Mutating a minibinder against Shewanella ecotin

The target was the serine protease inhibitor ecotin from Shewanella.

Target sequence: MNKSSTFYISIMTLLLSSNAMATSPVHHEALNSNAISTKVFTTQNYQSATETKMYPKPSEGMTQHIITLPKRENEQDYLLEVQIGKTQLVDCNQHRLMGKLEQLTVEGWGYPYYQVEKVIDGPSTMKMCIEPKQSKFVPLGEGIKVQYDSRLPKVFYLPQDVQIRYRLWKTHSDYLFTSE

Starting minibinder sequence: MSVADFSGAGSSGNMDEYFAEVMQLPPEERRKAVRKSVNIMKKVAMSRDEIISFFNKYMTLTDDDRAVIEEALQ

Computed backbone of the complex, before any changes:
């Protein structure tokens, strides 16, 4: 078994079916200030900020994606799911991307970040497709789930035509015990 | 969850269906598919051990498969 297989980060899948969002007609998402902030920089438009200045500038052909989570109560009850991929025109076959997701640290500082240096089309299933192709997000692997932590941004370095999608997971129940 | 695709079916990793198809191919076509997959994984800088681990996750490898993988890793 290879310890350098960050591409195969195990995803602890808790079934967090929290469709019971607290939808209040009084609460606008902007007023709640719980919105997750995202920024994307290229070599050409890169701007460092105080909270991200320790992370290197993206190299030519790469983009820096920064996800900043707002402070909230009970952060330990949440996971951030991040999926890396491309929106592509695809047929009915199962399509996938190949790439090596690495978790690295900033030299001298120890701050973690993620990198995928290269993304290429993987093989697809071989069904005969009748329907026209459709635009769909094609993920790279299963993605990752990380602890919600407002103290550190999540920083990804990806090729220019690669994008991120994300969502939150929340615990559905309190702890239960198998014994007294 | 060891049976992650049990109730969350469709999240079991995209490669399950593809490699199920590969294992049903005639021998010549199977060798070509395995070689292609190794070459793709090399292009994205996966190591020898990562490539072998990937195949073991999705296929039951025959001796012929292992020989093709070793040849392509040269």
């Amino acid at each position: 078994m290879n310890k350098s297989s960050t591409f195969y980060i195990s995803i602890m899948t808790l079934l967090l079916s929290s469709n019971a969002m607290a939808t209040s007609p009084v609460h606008h998402e902007a007023l709640n200030s719980n919105a997750i902030s995202t920024k994307v920089f290229t070599t050409q438009n890169y701007q460092s900020a105080t909270e991200t200045k320790m992370y290197p500038k993206p190299s030519e052909g790469m983009t820096q994606h920064i996800i900043t989570l707002p402070k909230r109560e009970n952060e330990q009850d949440y996971l951030l799911e991040v999926q890396i991929g491309k929106t592509q025109l695809v047929d009915c076959n199962q399509h996938r991307l190949m790439g090596k997701l690495e978790q690295l640290t900033v030299e001298g500082w120890g701050y973690p970040y993620y990198q995928v240096e290269k993304v290429i089309d993987g093989p697809s299933t071989m069904k005969m497709c009748i329907e026209p192709k459709q635009s769909k997000f094609v993920p790279l692997g299963e993605g990752i789930k990380v602890q919600y932590d407002s103290r550190l941004p999540k920083v990804f370095y990806l090729p220019q035509d690669v994008q991120i999608r994300y969502r939150l997971w929340k615990t559905h129940s309190d702890y239960l015990f198998t014994s007294e | 969850m060891s049976v992650a695709d049990f109730s969350g079916a469709g999240s079991s990793g995209n490669m399950d269906e593809y490699f199920a198809e590969v294992m049903q191919l005639p021998p010549e076509e199977r060798r070509k598919a395995v070689r292609k997959s190794v070459n793709i994984m090399k292009k994205v800088a996966m190591s020898r051990d990562e490539i072998i681990s990937f195949f073991n996750k999705y296929m039951t490898l025959t001796d012929d498969d292992r020989a093709v993988i070793e040849e392509a890793l040269q």

Nothing was measured at the bench: all structures and effects on binding were computed predictions.

1. The first variant changed the binder's Met15 to Val and was predicted to impair binding severely. Met15, in helix 1, had rested against the target's Arg96 and Pro123, and with valine the model could not place the binder reliably. Short, branched and apolar, valine may have lost methionine's reach while offering no other interaction. The starting design remained the current lead.

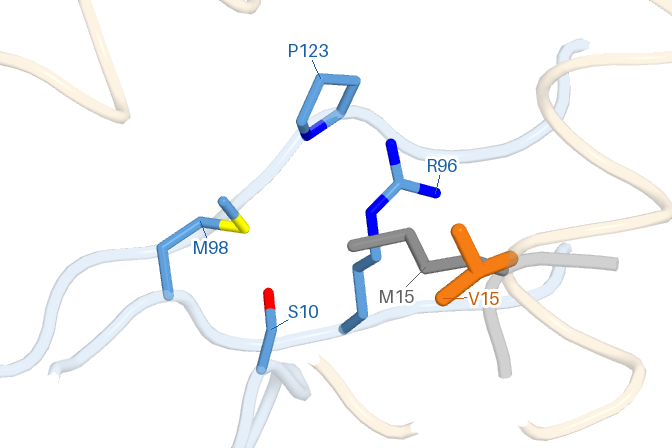
Met15 to Val, with the old side chain in gray, the new one in orange, and target residues including Arg96, Met98 and Pro123 in blue. Only one of the repeated predictions is pictured each time, with dashes for its possible hydrogen bonds; the description keeps to bonds found in a majority of the models.

2. Mutating Glu50 to Ala in helix 3 made the binder less likely to bind, by the model. The glutamate had formed a salt bridge with the target's Lys100. Alanine has no charge to offer a lysine, which probably explains why no dependable binding position emerged. The mutation was dropped.

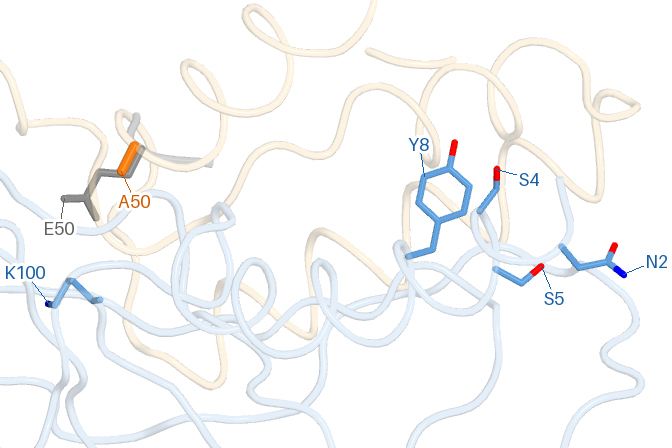
Glu50 to Ala, shown with target Lys100, Ser5 and Tyr8.

3. Gly13 to Phe in a binder loop, with Lys43 to Arg in helix 2, came out behind in the prediction. Gly13 had grazed the target's Glu142, and Lys43 had lain against its Ile120; the variant's placement was uncertain. A ring might crowd the loop, or arginine might fit the isoleucine less well, but the two effects could not be separated.

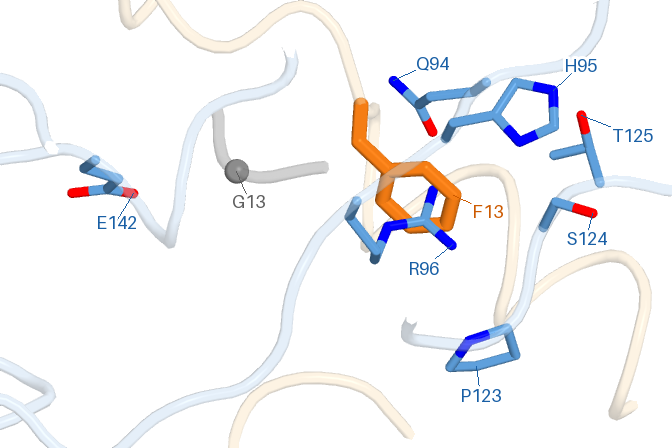
Gly13 to Phe, overlaid on the earlier pose, with target Gln94, Arg96 and Glu142.

4. Pairing Glu21 to Asp with Glu50 to Asn was predicted to be highly damaging. From helix 1, Glu21 had contacted the target's Thr125 and Met126 and hydrogen-bonded to the Met126 backbone. Aspartate keeps the charge but may be too short for that bond, while neutral asparagine cannot form the salt bridge to target Lys100. Either loss could explain the lack of a well-defined complex.

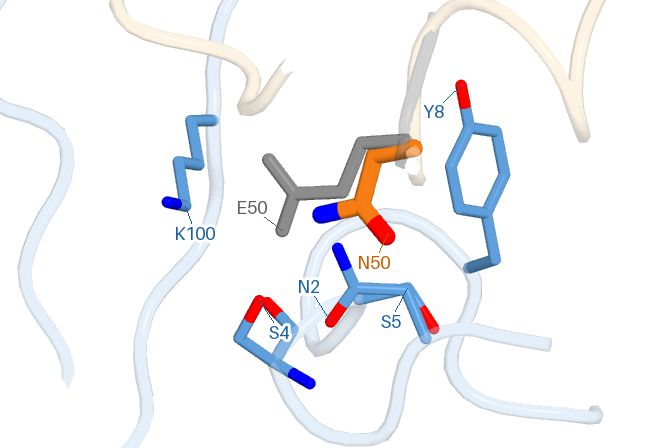
Glu50 to Asn, overlaid on the earlier pose, with target Lys100 and Tyr8.

5. Asp49 to Asn and Phe54 to Arg, both in helix 3, were predicted to be tolerated, with little overall change. Position 49 had no lasting target contact in either form. Phe54 had leaned on the target's Met98, which the arginine only brushed. As the binder shifted, its Met41 lost contact with Met98 and its Tyr18 gained a backbone hydrogen bond with target Gln94. Gain and loss may have cancelled, and the starting design stayed the current lead.

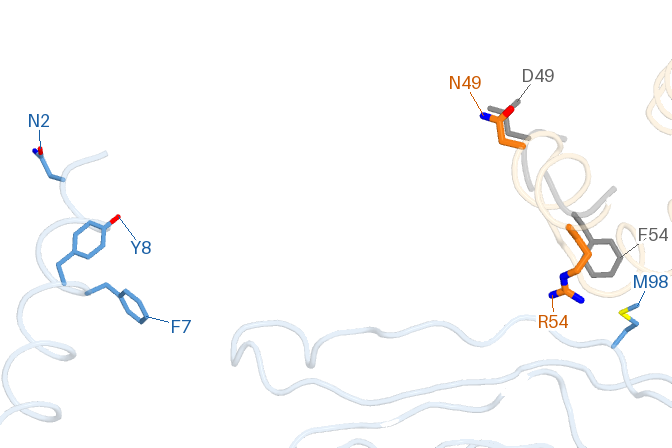
Phe54 to Arg and Asp49 to Asn, with target Met98, Phe7 and Tyr8.

6. A variant carrying Met15 to Arg and Glu50 to Arg was far inferior by the score. Met15 had sat against the target's Arg96 and Pro123, and Glu50 had paired with its Lys100. Each mutation therefore brought a positive charge toward a positive target residue. Repulsion is a plausible cause, although the modelled complex was too uncertain to show it.

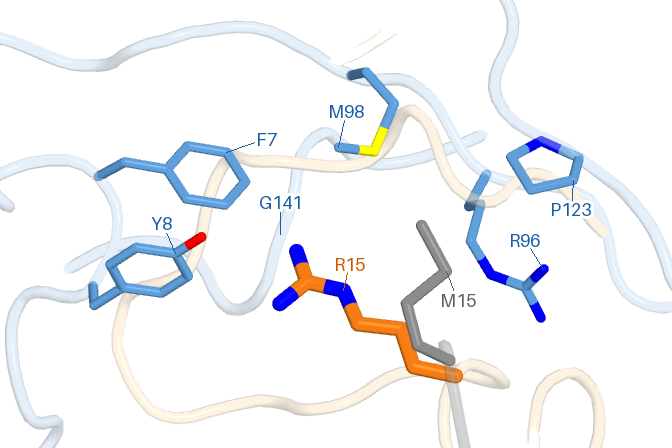
Met15 to Arg, superimposed on the earlier pose, with target Arg96, Met98 and Pro123.

7. With Asn14 to Leu and Val44 to Phe, the binder came out far behind in the prediction. Asn14, just before helix 1, had touched the target's Gln94 and Arg96, making a backbone hydrogen bond with the latter. Val44, in helix 2, had nestled among target Met98, Gly99 and Ile120. No clear arrangement survived, perhaps because leucine suited the polar surroundings poorly or phenylalanine overfilled valine's space.

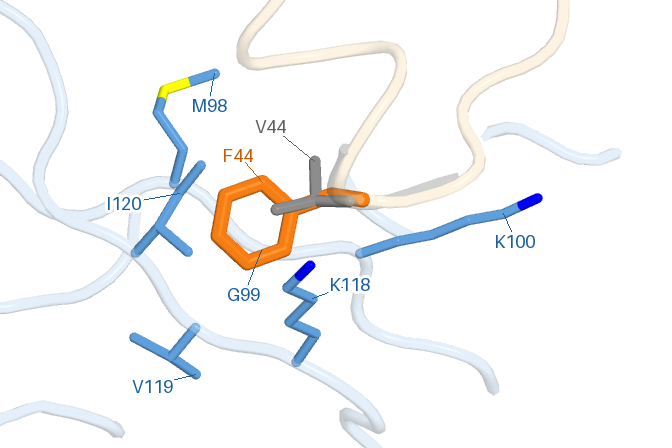
Val44 to Phe, overlaid on the earlier pose, with target Met98, Gly99 and Ile120.

8. Lys43 to Arg, this time with Val44 to Ala, was predicted to impair binding greatly. These helix 2 neighbors had both met the target's Ile120, with Val44 also covering Met98 and Gly99, and the variant found no convincing position. Alanine may have left that apolar patch underfilled. Together with variant 7, this suggested a preference for valine's size, though neither tested position 44 alone.

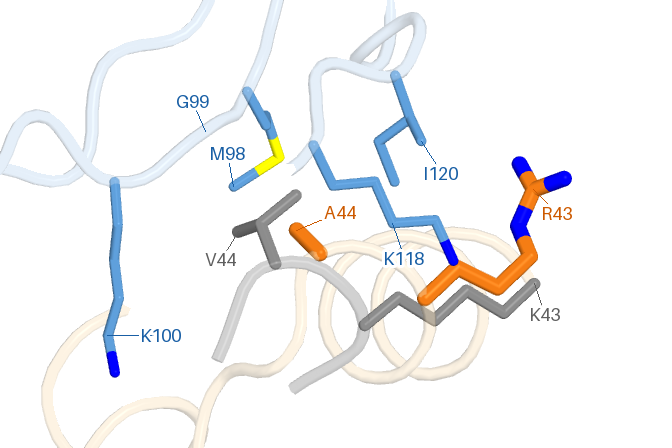
Val44 to Ala and Lys43 to Arg, with target Met98, Gly99 and Ile120.

9. Changing Tyr18 to Ser and Phe54 to Tyr left the binder much less likely to bind, by the model. The Tyr18 ring in helix 1 had stretched along the target's Pro123, Ser124 and Thr125, a surface serine is probably too small to cover. Tyrosine at 54 also added a hydroxyl where phenylalanine had met target Met98. With the variant's placement unresolved, neither mutation could be singled out.

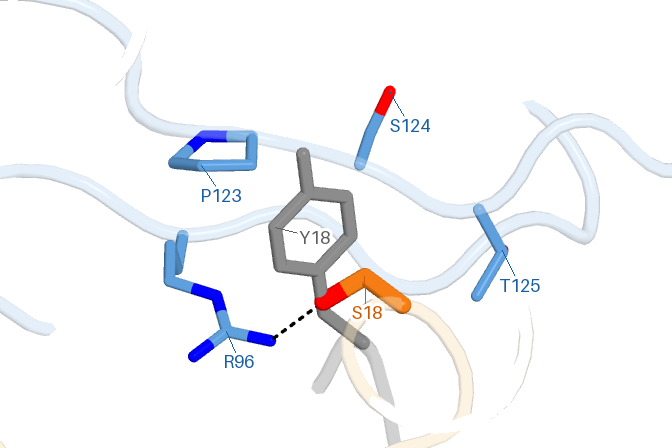
Tyr18 to Ser, with target Arg96, Pro123, Ser124 and Thr125.

10. The combination of Ser12 to Gly and Glu50 to Lys was predicted to be severely damaging. The binder's loop residue Ser12 had only skimmed target Glu142, whereas Glu50 had held the salt bridge to target Lys100. No trustworthy complex emerged. Lysine facing lysine would be expected to repel, and glycine may also have loosened the loop. The starting design was still the current lead.

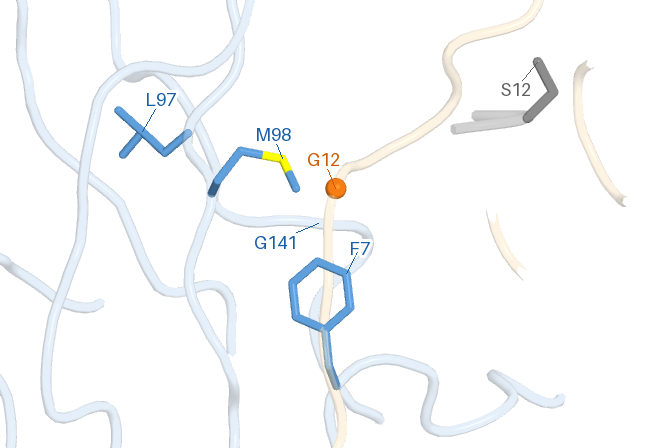
Ser12 to Gly, superimposed on the earlier pose, with target Leu97, Met98 and Gly141.

11. Ala4 to Asp and Phe6 to Ile, in the binder's N-terminal loop, were predicted to improve binding. Neither original residue had engaged the target consistently. Now the binder shifted, with Ile6 lying against target Lys145 and Asp4 lightly touching target Glu142. Isoleucine may suit the hydrocarbon part of the lysine, while a faint contact between acids explains little. Neither mutation could take sole credit, and both were carried forward in the current lead.

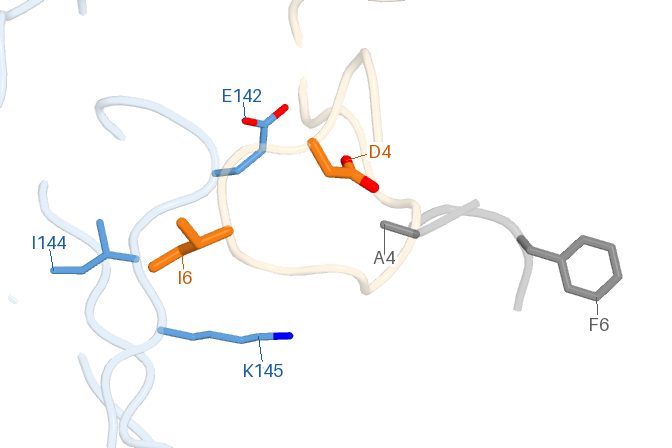
Phe6 to Ile and Ala4 to Asp, with the old binder overlaid on the new pose beside target Glu142, Ile144 and Lys145.

12. Adding Ser7 to Arg and Val44 to Pro gave a variant far inferior to the current lead by the score. The loop residue Ser7 had made only glancing contact with target Lys145, while Val44 had still fitted against target Met98, Gly99 and Ile120. Proline lacks a backbone amide hydrogen and may have distorted helix 2, although the uncertain structure left room for an effect of the arginine.

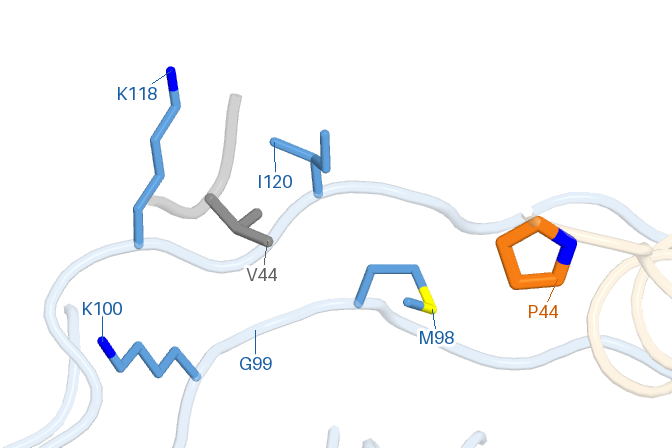
Val44 to Pro, overlaid on the earlier pose, with target Met98, Gly99 and Ile120.

13. Tyr18 to Leu together with Phe54 to Ile was predicted to impair binding sharply. In the current lead, Tyr18 lined the target's Pro123 to Thr125, and Phe54 met its Arg96 and Met98. Both replacements were hydrophobic, yet the model could not settle on a complex, suggesting that shape mattered. Since position 54 had tolerated arginine, loss of the Tyr18 ring seemed the likelier cause.

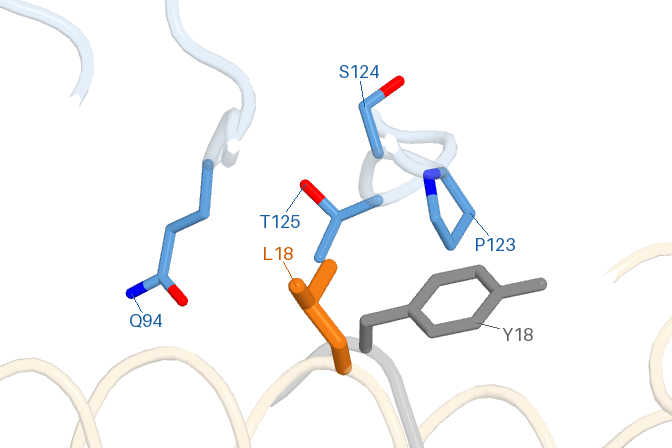
Tyr18 to Leu, superimposed on the earlier pose, with target Pro123, Ser124 and Thr125.

14. The variant with Asn14 to Gly and Met15 to Leu fell far behind in the prediction. Asn14 had by now been contacting the target's Gln94 and His95, with a hydrogen bond to the His95 backbone, and Met15 had remained against target Arg96 and Pro123. The new contacts could not be established. Glycine may have removed a polar anchor, and branched leucine may have fitted less easily than flexible methionine.

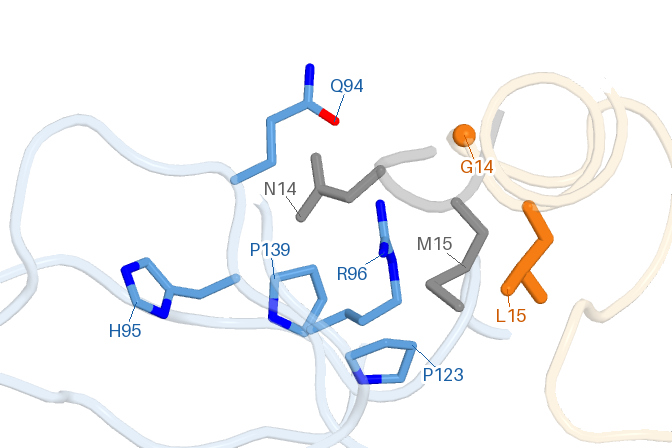
Asn14 to Gly and Met15 to Leu, with target Gln94, His95, Arg96 and Pro123.

15. Glu17 to Gln and Leu25 to Ile made the binder far less likely to bind, by the model. Glu17, in helix 1, had touched the target's Gln94 and formed a salt bridge with its Lys127; the loop residue Leu25 had no persistent target contact. Losing the charge is the simplest explanation for the poorly defined complex, though isoleucine could have disturbed the binder's own fold.

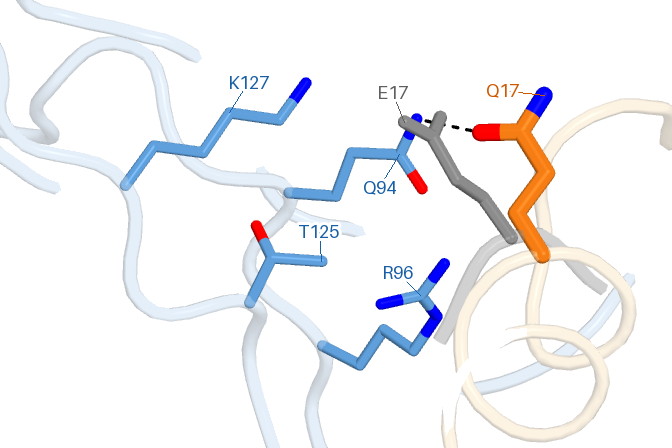
Glu17 to Gln, with target Gln94, Thr125 and Lys127.

16. On its own, Met15 to Asn was predicted to be advantageous. Methionine's contact with target Arg96 and Pro123 gave way to a hydrogen bond with Arg96, whose side chain is a natural donor to an amide oxygen. The binder shifted, bringing its Tyr18 and Phe19 against Arg96 and its Lys36 against Pro123. Unlike valine, leucine or arginine, asparagine may have offered Arg96 a polar partner while leaving room for neighbors to close in. This variant became the current lead.

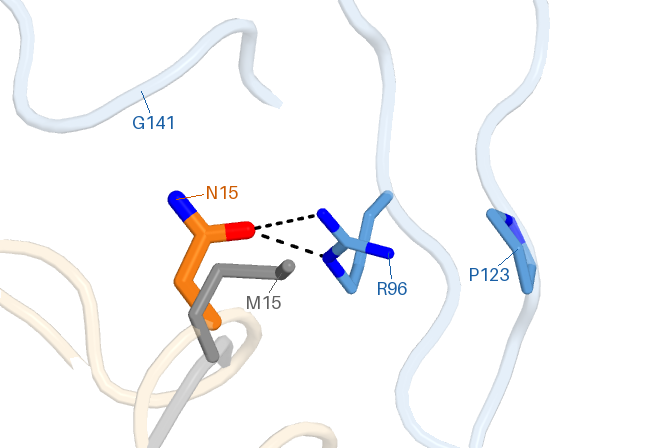
Met15 to Asn, with target Arg96, Pro123 and Gly141.

17. Ser37 to Gln in helix 2, with Ala45 to Tyr in the following loop, came out far ahead in the prediction. Ser37 had scarcely reached the target's Pro123, and Ala45 had just brushed its Lys100. After another shift, Gln37 hydrogen-bonded to target Arg96, while Tyr45 made a backbone hydrogen bond with Lys100 and lay against target Glu117 and Lys118. The longer side chains probably bridged gaps the small ones had left, though their separate contributions were unknown. Both were kept.

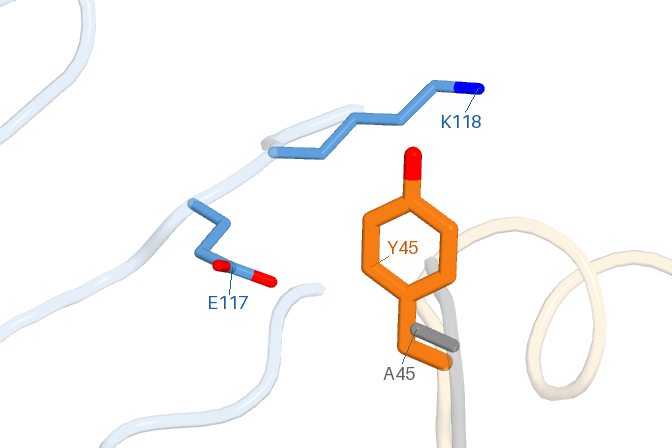
Ala45 to Tyr, with target Glu117 and Lys118.

Variant 17 was the best design overall, far ahead of the start in the prediction. It carried Ala4 to Asp, Phe6 to Ile, Met15 to Asn, Ser37 to Gln and Ala45 to Tyr.

Final sequence: MSVDDISGAGSSGNNDEYFAEVMQLPPEERRKAVRKQVNIMKKVYMSRDEIISFFNKYMTLTDDDRAVIEEALQ

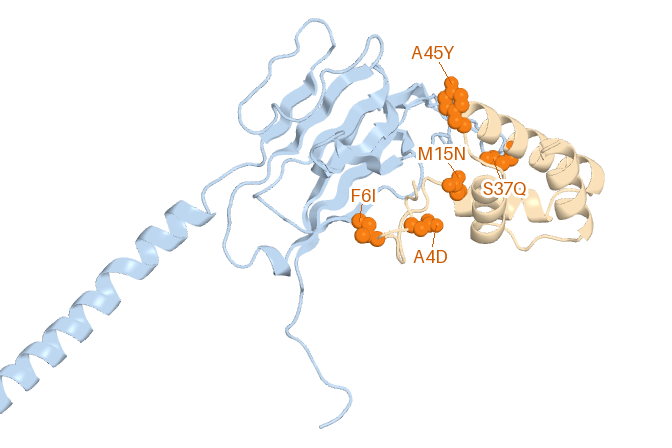
The final complex, with the target in pale blue, the binder in pale orange, and side chains that differ from the start as orange spheres.

The predictions favored a binder that covered the target's Met98 and Ile120 with apolar side chains, supplied by Ile40, Met41, Val44 and the more replaceable Phe54. Around target Arg96, they favored neutral hydrogen-bonding amides at binder positions 15 and 37, with aromatic rings at 18 and 19. Tyr18 also lined the target's Pro123 to Thr125, and Tyr45 extended the interface to its Glu117 and Lys118. Of the retained mutations, only Asn15 showed a predicted benefit in isolation, and Asp4 and Ile6 were not among the final contacts.

At the polar edges, the favored design kept Glu50 opposite target Lys100, Glu21 reaching the Met126 backbone, Asn14 bonded to the His95 backbone and Glu17 beside Gln94. The binder's Gly13 paired backbone to backbone with target Gly141, while its Lys57 and Tyr58 engaged target Glu142.

The predictions argued most directly against valine at binder position 15 and against removing the acid at 50. Less certainly, because the evidence came from paired mutations, they discouraged positive charges at 15 or 50, resizing Val44 or replacing it with proline, losing the ring at 18 or the amide at 14, shortening Glu21 and neutralizing Glu17.